Substitutions in a minibinder against a PIN domain nuclease

The target was the PIN domain nuclease of a Spirosomataceae toxin-antitoxin system.

Target sequence: MKVLLDTHSLIWFLEDSPRLSPKAKSLMEDLSNDVYIHAISWFEMSIKAKIGKLSLADPIDIAFTQASKNGILTIDINAPQLKAYQSLPFIQEHRDPFDRLIIATAIQEHLSIVSNDPKFALYPAAQVLW

Starting binder sequence: MSVDQMIDILRDALAQLRAIRAKRDAGTKTPADQALAEKLAAGFALVVGNWDDYRRDNPDDDSADVREVMSLIAQIQDVVDQLA

Co-folded model of the target and the binder:
Amino acid sequence: MKVLLDTHSLIWFLEDSPRLSPKAKSLMEDLSNDVYIHAISWFEMSIKAKIGKLSLADPIDIAFTQASKNGILTIDINAPQLKAYQSLPFIQEHRDPFDRLIIATAIQEHLSIVSNDPKFALYPAAQVLW
Amino acid sequence: MSVDQMIDILRDALAQLRAIRAKRDAGTKTPADQALAEKLAAGFALVVGNWDDYRRDNPDDDSADVREVMSLIAQIQDVVDQLA
């Protein structure tokens, strides 16, 4: 299975947090799965940590290395993802450009999203697991 | 990576590798099964790296969890070698 994490799923996995559901934890711990994080999630974490909206247990560069050591691969932005982003429906309740790029990437790359955010379920083309 | 996370990962990987070995013994193992075994072995190597880091940072830890990780690593290595 190929899965794309939202930002909180990554943080909770690295912290071994009980906030990660048993299903999400199992998906990320199964070495037969391909587990991805989007580069935009690293950028979002950097912003939120700087403005005091996120408390990271480790500095961002250490967290990046820890994700790689756990076999979590970073997906970079590419033109097909941006084209998919422009094709997403407007949804009044969901306008976050970081989340919308994650959704567009998952649709374009045929990935299932690991997230507990109910706003991701508003996109019928996206498969969300929790 | 915590020792509890390593145990969970290693138990799941061992179960999957044993299922592939059972297919080999039954003569039903496919090229996809072999690719899966190779993927599990590569992921296992990453967990061994995390384990080496833990042992370096915690040389006096002699807990039951530490012994379980060591036992799981040995069992996985044996199955990986059999499927190579």
């Amino acid at each position: 299975m190929k899965v794309l994490l939202d930002t909180h799923s990554l943080i909770w996995f690295l912290e071994d947090s009980p906030r990660l559901s048993p299903k999400a934890k199992s998906l990320m711990e199964d070495l037969s799965n391909d587990v991805y994080i989007h580069a935009i999630s690293w950028f979002e974490m950097s912003i939120k940590a700087k403005i005091g909206k996120l408390s990271l247990a480790d500095p961002i560069d250490i967290a990046f290395t820890q994700a790689s050591k756990n076999g979590i691969l970073t997906i970079d932005i590419n033109a097909p993802q941006l084209k998919a982003y422009q094709s997403l429906p407007f949804i009044q309740e969901h306008r976050d450009p970081f989340d919308r790029l994650i959704i567009a990437t998952a649709i374009q790359e045929h990935l299932s999203i690991v997230s507990n955010d109910p706003k991701f379920a508003l996109y019928p083309a996206a498969q969300v697991l929790w | 990576m915590s020792v509890d996370q390593m145990i969970d990962i290693l138990r799941d990987a061992l179960a999957q590798l044993r299922a592939i070995r059972a297919k080999r013994d039954a003569g039903t193992k496919t090229p996809a099964d072999q690719a899966l075994a190779e993927k599990l072995a590569a992921g296992f190597a990453l967990v061994v790296g995390n384990w080496d880091d833990y042992r370096r940072d915690n040389p006096d830890d002699d807990s039951a969890d530490v012994r379980e990780v060591m036992s799981l690593i040995a069992q996985i290595q044996d199955v990986v070698d059999q499927l190579a």

Nothing here was measured: the structures were predicted, and every statement about binding was inferred from them.

1. The predicted effect of Q5Y on binding was negative relative to the parent, meaning the best design so far, here the starting binder. Q5, in the binder's first helix, had hydrogen-bonded to the backbone of target F13 and rested against target D16. Tyrosine lay against target F13 and E29 but lost that bond, and binder S2 lost its hydrogen bond to D16. The new packing apparently did not repay those polar contacts.

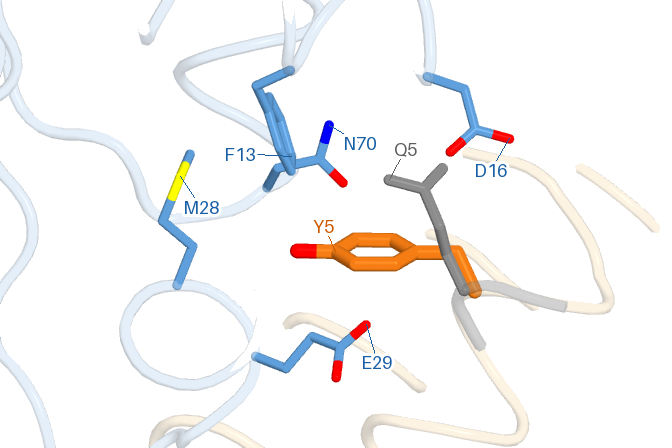
Q5Y near target F13, D16, M28, E29 and N70, with the old side chain gray, the new one orange and target residues blue. These views use one predicted model apiece and draw its polar contacts as dashes; the description keeps to bonds found in a majority of the models.

2. The Q5F mutant was compared with the same parent, and its predicted binding was judged far worse. It could not be placed on the target reliably. Phenylalanine has no side-chain group to replace the glutamine's hydrogen bond to target F13. Taken with tyrosine, this suggested that the site suited a flexible amide better than an aromatic ring.

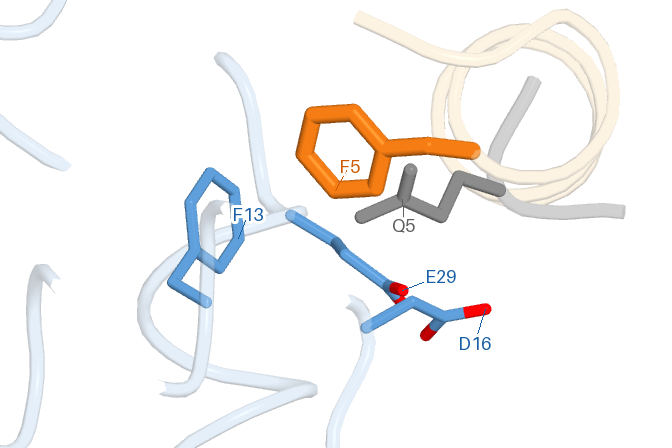
Q5F with target F13, D16 and E29.

3. In the D53E mutant, predicted recognition of the target was much poorer than in the parent. D53, in the binder's second helix, had formed a salt bridge with target K69, whereas the mutant had no dependable docking position. Glutamate keeps the charge and adds a methylene group, so the reach of the acid may have mattered.

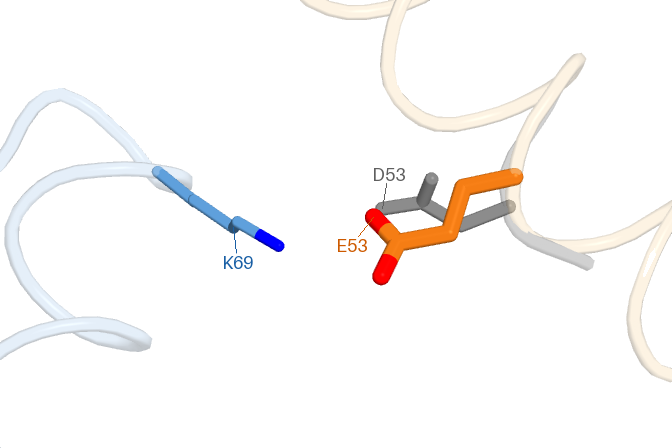
D53E laid onto the parent's pose, with target K69.

4. For F44L, the predicted change in binding was a large decrease. F44, in the second helix, had only grazed target L31, yet with leucine the arrangement of the complex became uncertain. So slight a contact did not explain the loss; the ring may have supported the binder's own fold.

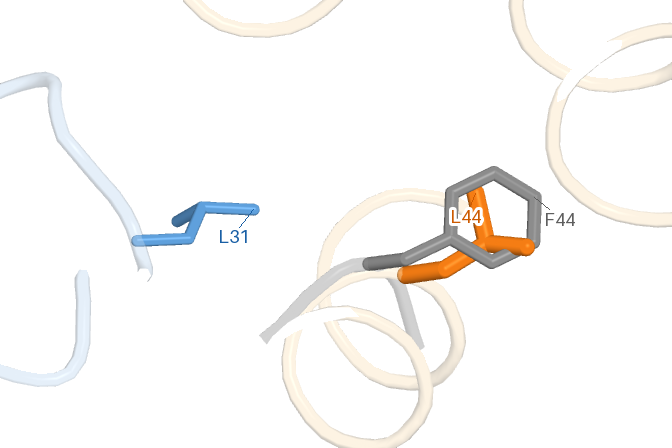
F44L superimposed on the parent's pose, beside target L31.

5. The modelled complex bearing L36M was likely much looser than the parent's. L36, in the second helix, had sat against S32 in a target loop, and no trustworthy placement emerged with methionine. Both side chains are hydrophobic, so the compact, branched shape of leucine was perhaps what suited this spot.

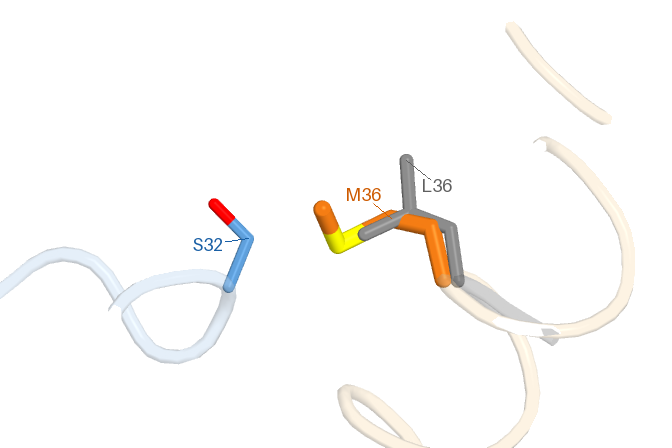
L36M shown in the parent's pose, with target S32.

6. L46E had a strongly negative effect on predicted binding. Binder L46 had only brushed target K69 and G71. A glutamate near a lysine might look attractive, but the model found no convincing way to dock this mutant. Possibly the cost of stripping water from a charge at a partly sheltered position outweighed any attraction.

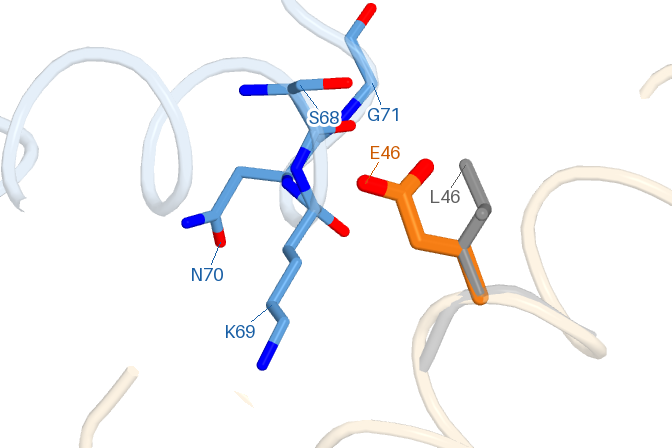
L46E laid onto the parent's pose, with target S68, K69, N70 and G71.

7. Set against the parent, M1Q was judged far worse in predicted binding. M1, at the binder's N-terminus, had leaned on target N70, while the mutant's position on the target was unresolved. Glutamine is similar in size but polar, which hinted that this contact relied on a nonpolar surface.

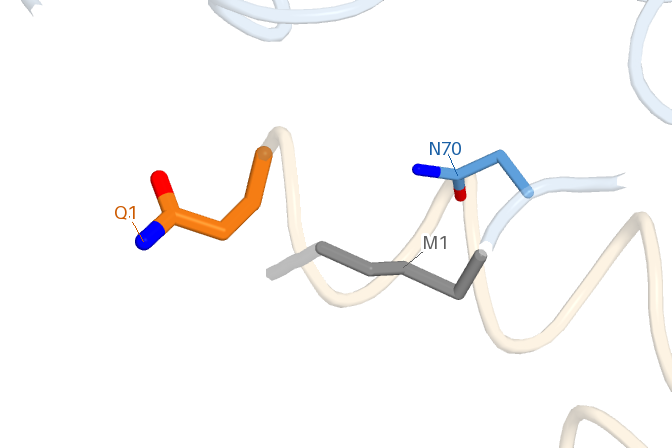
M1Q superimposed on the parent's pose, beside target N70.

8. With L40Y, recognition of the target was predicted to be much poorer. L40, in the second helix, had nestled against target L31 and S32, making a hydrophobic contact with the leucine. The mutant yielded no reliable complex, plausibly because tyrosine's rigid ring and hydroxyl were too bulky for that space.

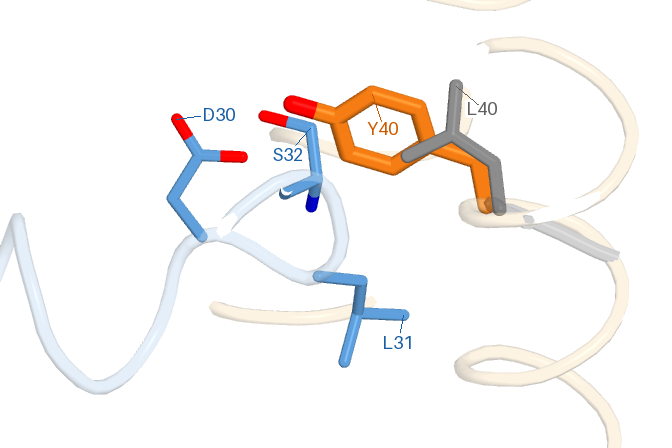
L40Y shown in the parent's pose, with target D30, L31 and S32.

9. The computed change in binding for N50Y was a steep decrease. N50, in the second helix, had hydrogen-bonded to the backbone of target K69. With tyrosine, the binder could not be positioned with any certainty, and a broad ring may have fitted poorly against that stretch of the target. The starting design remained the parent.

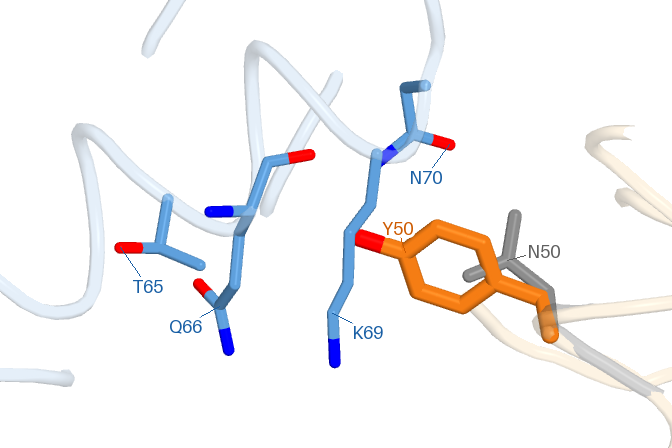
N50Y laid onto the parent's pose, with target T65, Q66, K69 and N70.

10. The complex bearing N50R was predicted to be tighter than the parent's. Arginine gave up the asparagine's hydrogen bond to the backbone of target K69 and lay against that residue instead, despite bringing positive charges together. Its long, flexible chain could presumably follow the surface in a way that tyrosine could not, gaining enough packing to offset the repulsion. This mutant became the parent.

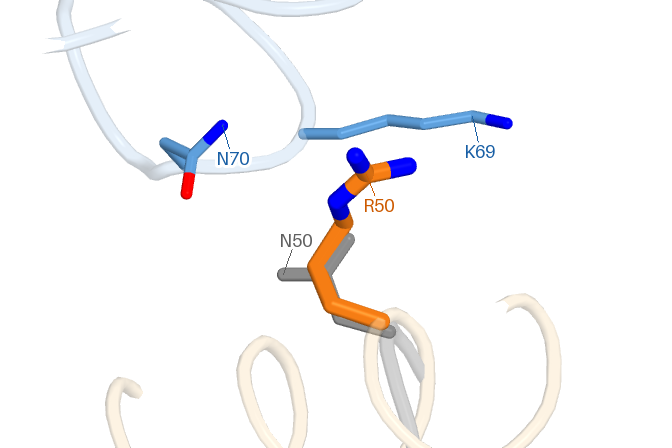
N50R with target K69 and N70.

11. The predicted effect of S2T was neutral. S2, in the binder's N-terminal loop, had touched target D16 and hydrogen-bonded to it. Threonine kept the bond, though not the packing, suggesting that the hydroxyl was the useful feature. The parent kept its serine.

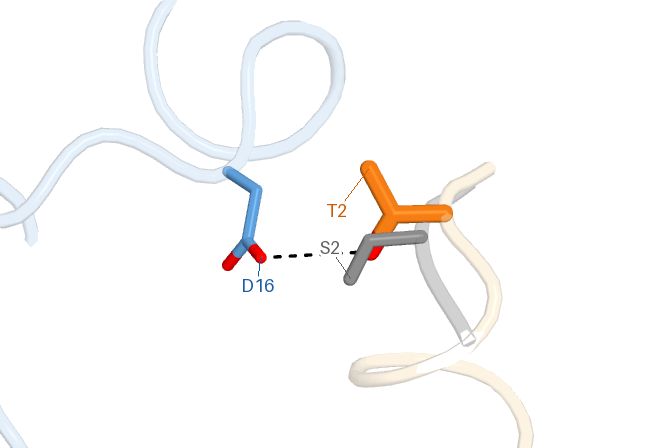
S2T beside target D16.

12. When G43L was weighed against the parent, its predicted binding was judged far worse. G43, in the second helix, had made only glancing contact with target L31, and the leucine mutant had no credible docked arrangement. Having no side chain, glycine probably let the helix approach a target loop that leucine would crowd.

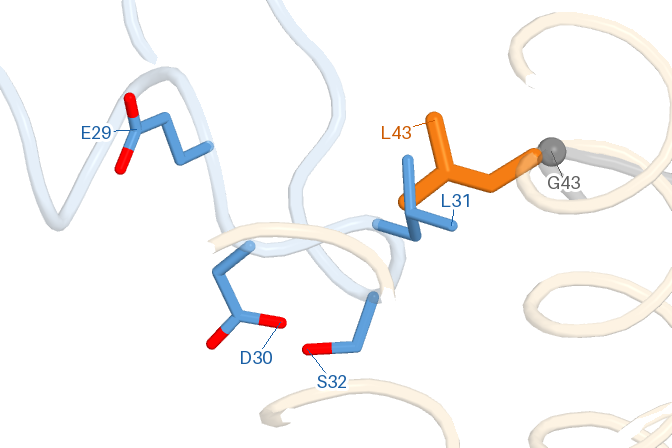
G43L superimposed on the parent's pose, with target E29, D30, L31 and S32.

13. In the D12S mutant, predicted recognition of the target improved over the parent. D12, in the first helix, had held a negative charge close to target D30. Serine only skimmed target E29 and D30, while binder K39 gained a hydrogen bond to the backbone of target S32. Relief of repulsion at this acidic patch was the likeliest explanation, perhaps helped by the new bond. D12S was carried forward alongside N50R.

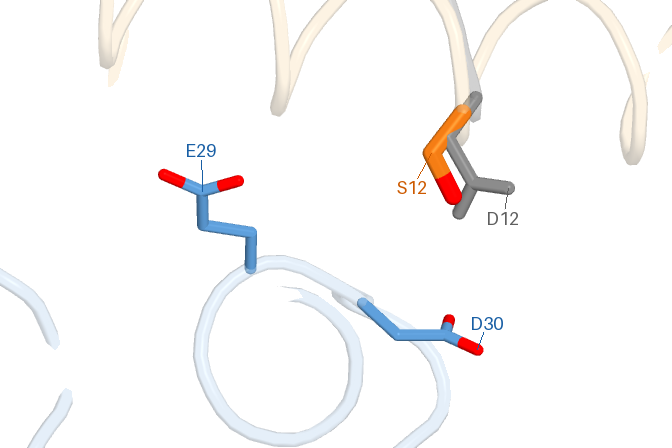
D12S with target E29 and D30.

14. For F44M, the predicted change in binding was a decrease. Methionine made the same marginal contact with target L31 as phenylalanine had, so the contacts did not account for the difference. With leucine also disfavored earlier, position 44 seemed to need the aromatic ring's size or shape as well as its hydrophobicity.

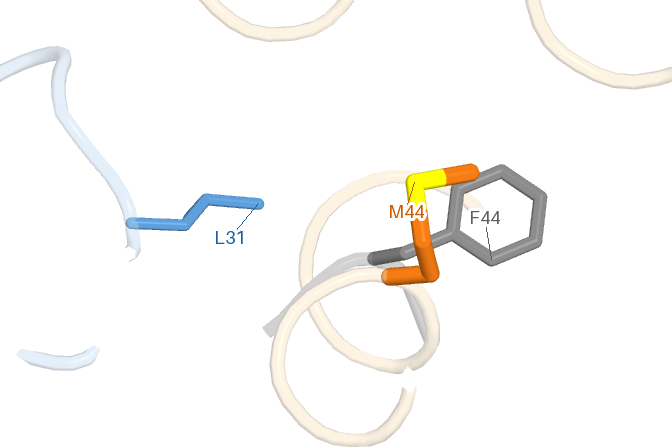
F44M beside target L31.

15. With D8R, the modelled complex was likely tighter than the parent's. D8, in the first helix, had formed a salt bridge with target K25 but sat close to the like charge of target E29. Arginine reversed the pattern: it formed salt bridges with target D16 and E29 and lay along E29, at the price of approaching K25. Removing an acid from this largely acidic neighborhood plausibly helped. The substitution joined D12S and N50R in the parent.

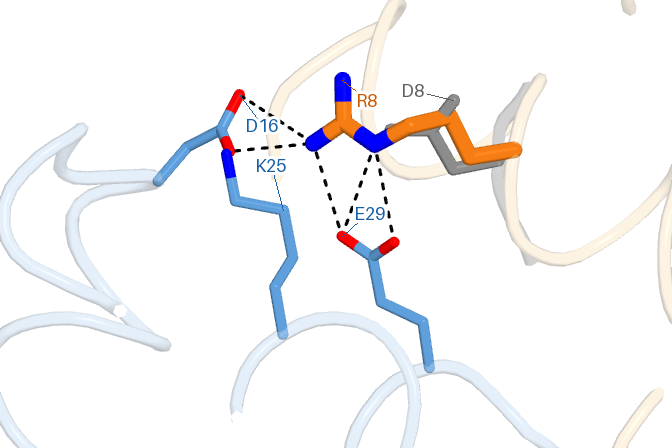
D8R with target D16, K25 and E29.

16. The effect of I9N on predicted binding was strongly negative. I9, in the first helix, had fitted against target E29 and L31. Asparagine still touched L31 and hydrogen-bonded to the backbone of E29. Elsewhere, binder M1 reached target F13, while binder R50 moved away from the charge of target K69 to touch and hydrogen-bond with target N70. These additions evidently did not compensate for losing a hydrophobic side chain beside L31.

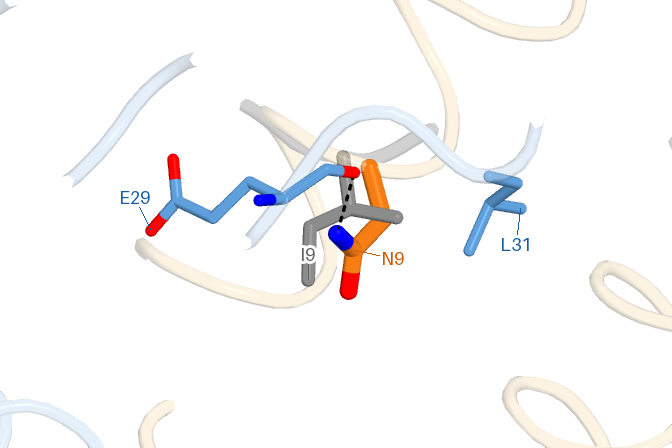
I9N with target E29 and L31.

17. The R8N mutant was judged about equal to the parent in predicted binding. Asparagine stayed against target E29 but lost the salt bridges to target D16 and E29, along with the repulsion from target K25. This suggested that the earlier gain at position 8 owed more to removing aspartate than to forming salt bridges. The parent retained R8.

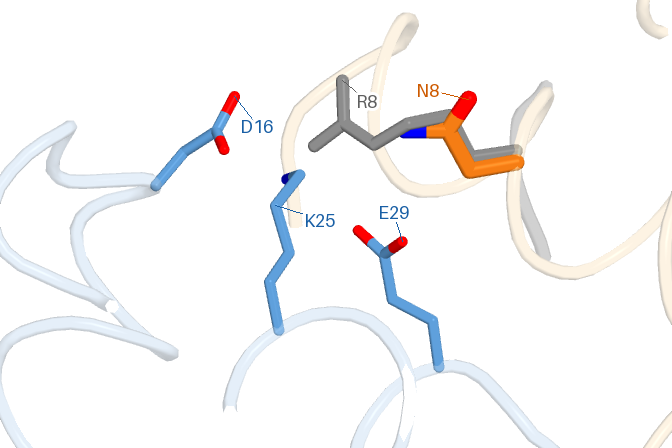
R8N with target D16, K25 and E29.

18. In the Q16V mutant, predicted recognition of the target was poorer than in the parent. Binder Q16, in the first helix, had hydrogen-bonded to target D30. Valine, short and nonpolar, made no lasting contact, and binder V47 also lost its hold on target L31. The glutamine probably helped secure the binder against this loop, and it was kept.

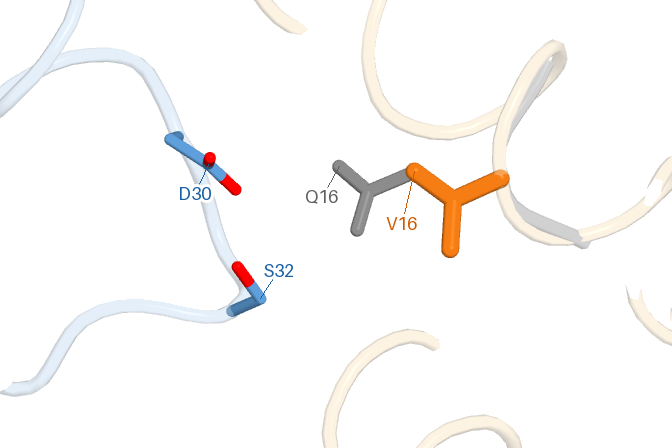
Q16V with target D30 and S32.

The best design overall combined D8R, D12S and N50R. Its interface was modelled with confidence, and its predicted binding was far better than that of the starting binder.

Final binder sequence: MSVDQMIRILRSALAQLRAIRAKRDAGTKTPADQALAEKLAAGFALVVGRWDDYRRDNPDDDSADVREVMSLIAQIQDVVDQLA

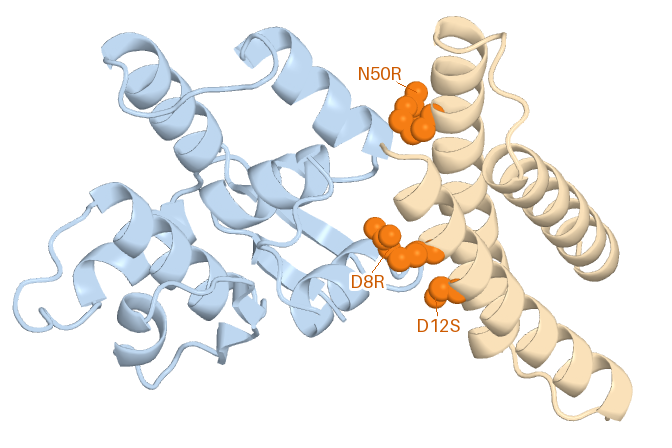
The whole final complex, with the target pale blue, the binder pale orange and the side chains that differ from the start as orange spheres.

The predictions favored a close hydrophobic fit around target L31 and S32, supplied by binder I9, L36, L40 and V47, with glycine at 43 and phenylalanine at 44 preserved. Polar contacts framed this patch: a hydroxyl at binder position 2 for target D16, glutamine at 5 for the backbone of target F13, glutamine at 16 for target D30, and lysine at 39 for target S32 and D34. Near target K69 and N70, they favored methionine at binder position 1, leucine at 46 and arginine at 50, which in the final model also hydrogen-bonded to the K69 backbone. Aspartate was preferred to glutamate at 53, although its salt bridge was not among the final contacts.

Facing the target's acidic E29 and D30, the predictions favored arginine or asparagine at binder position 8 and serine at 12. They argued against acids at those positions, aromatic rings at 5, 40 and 50, added bulk at 43, and polar replacements for the hydrophobic residues at 1, 9 and 46.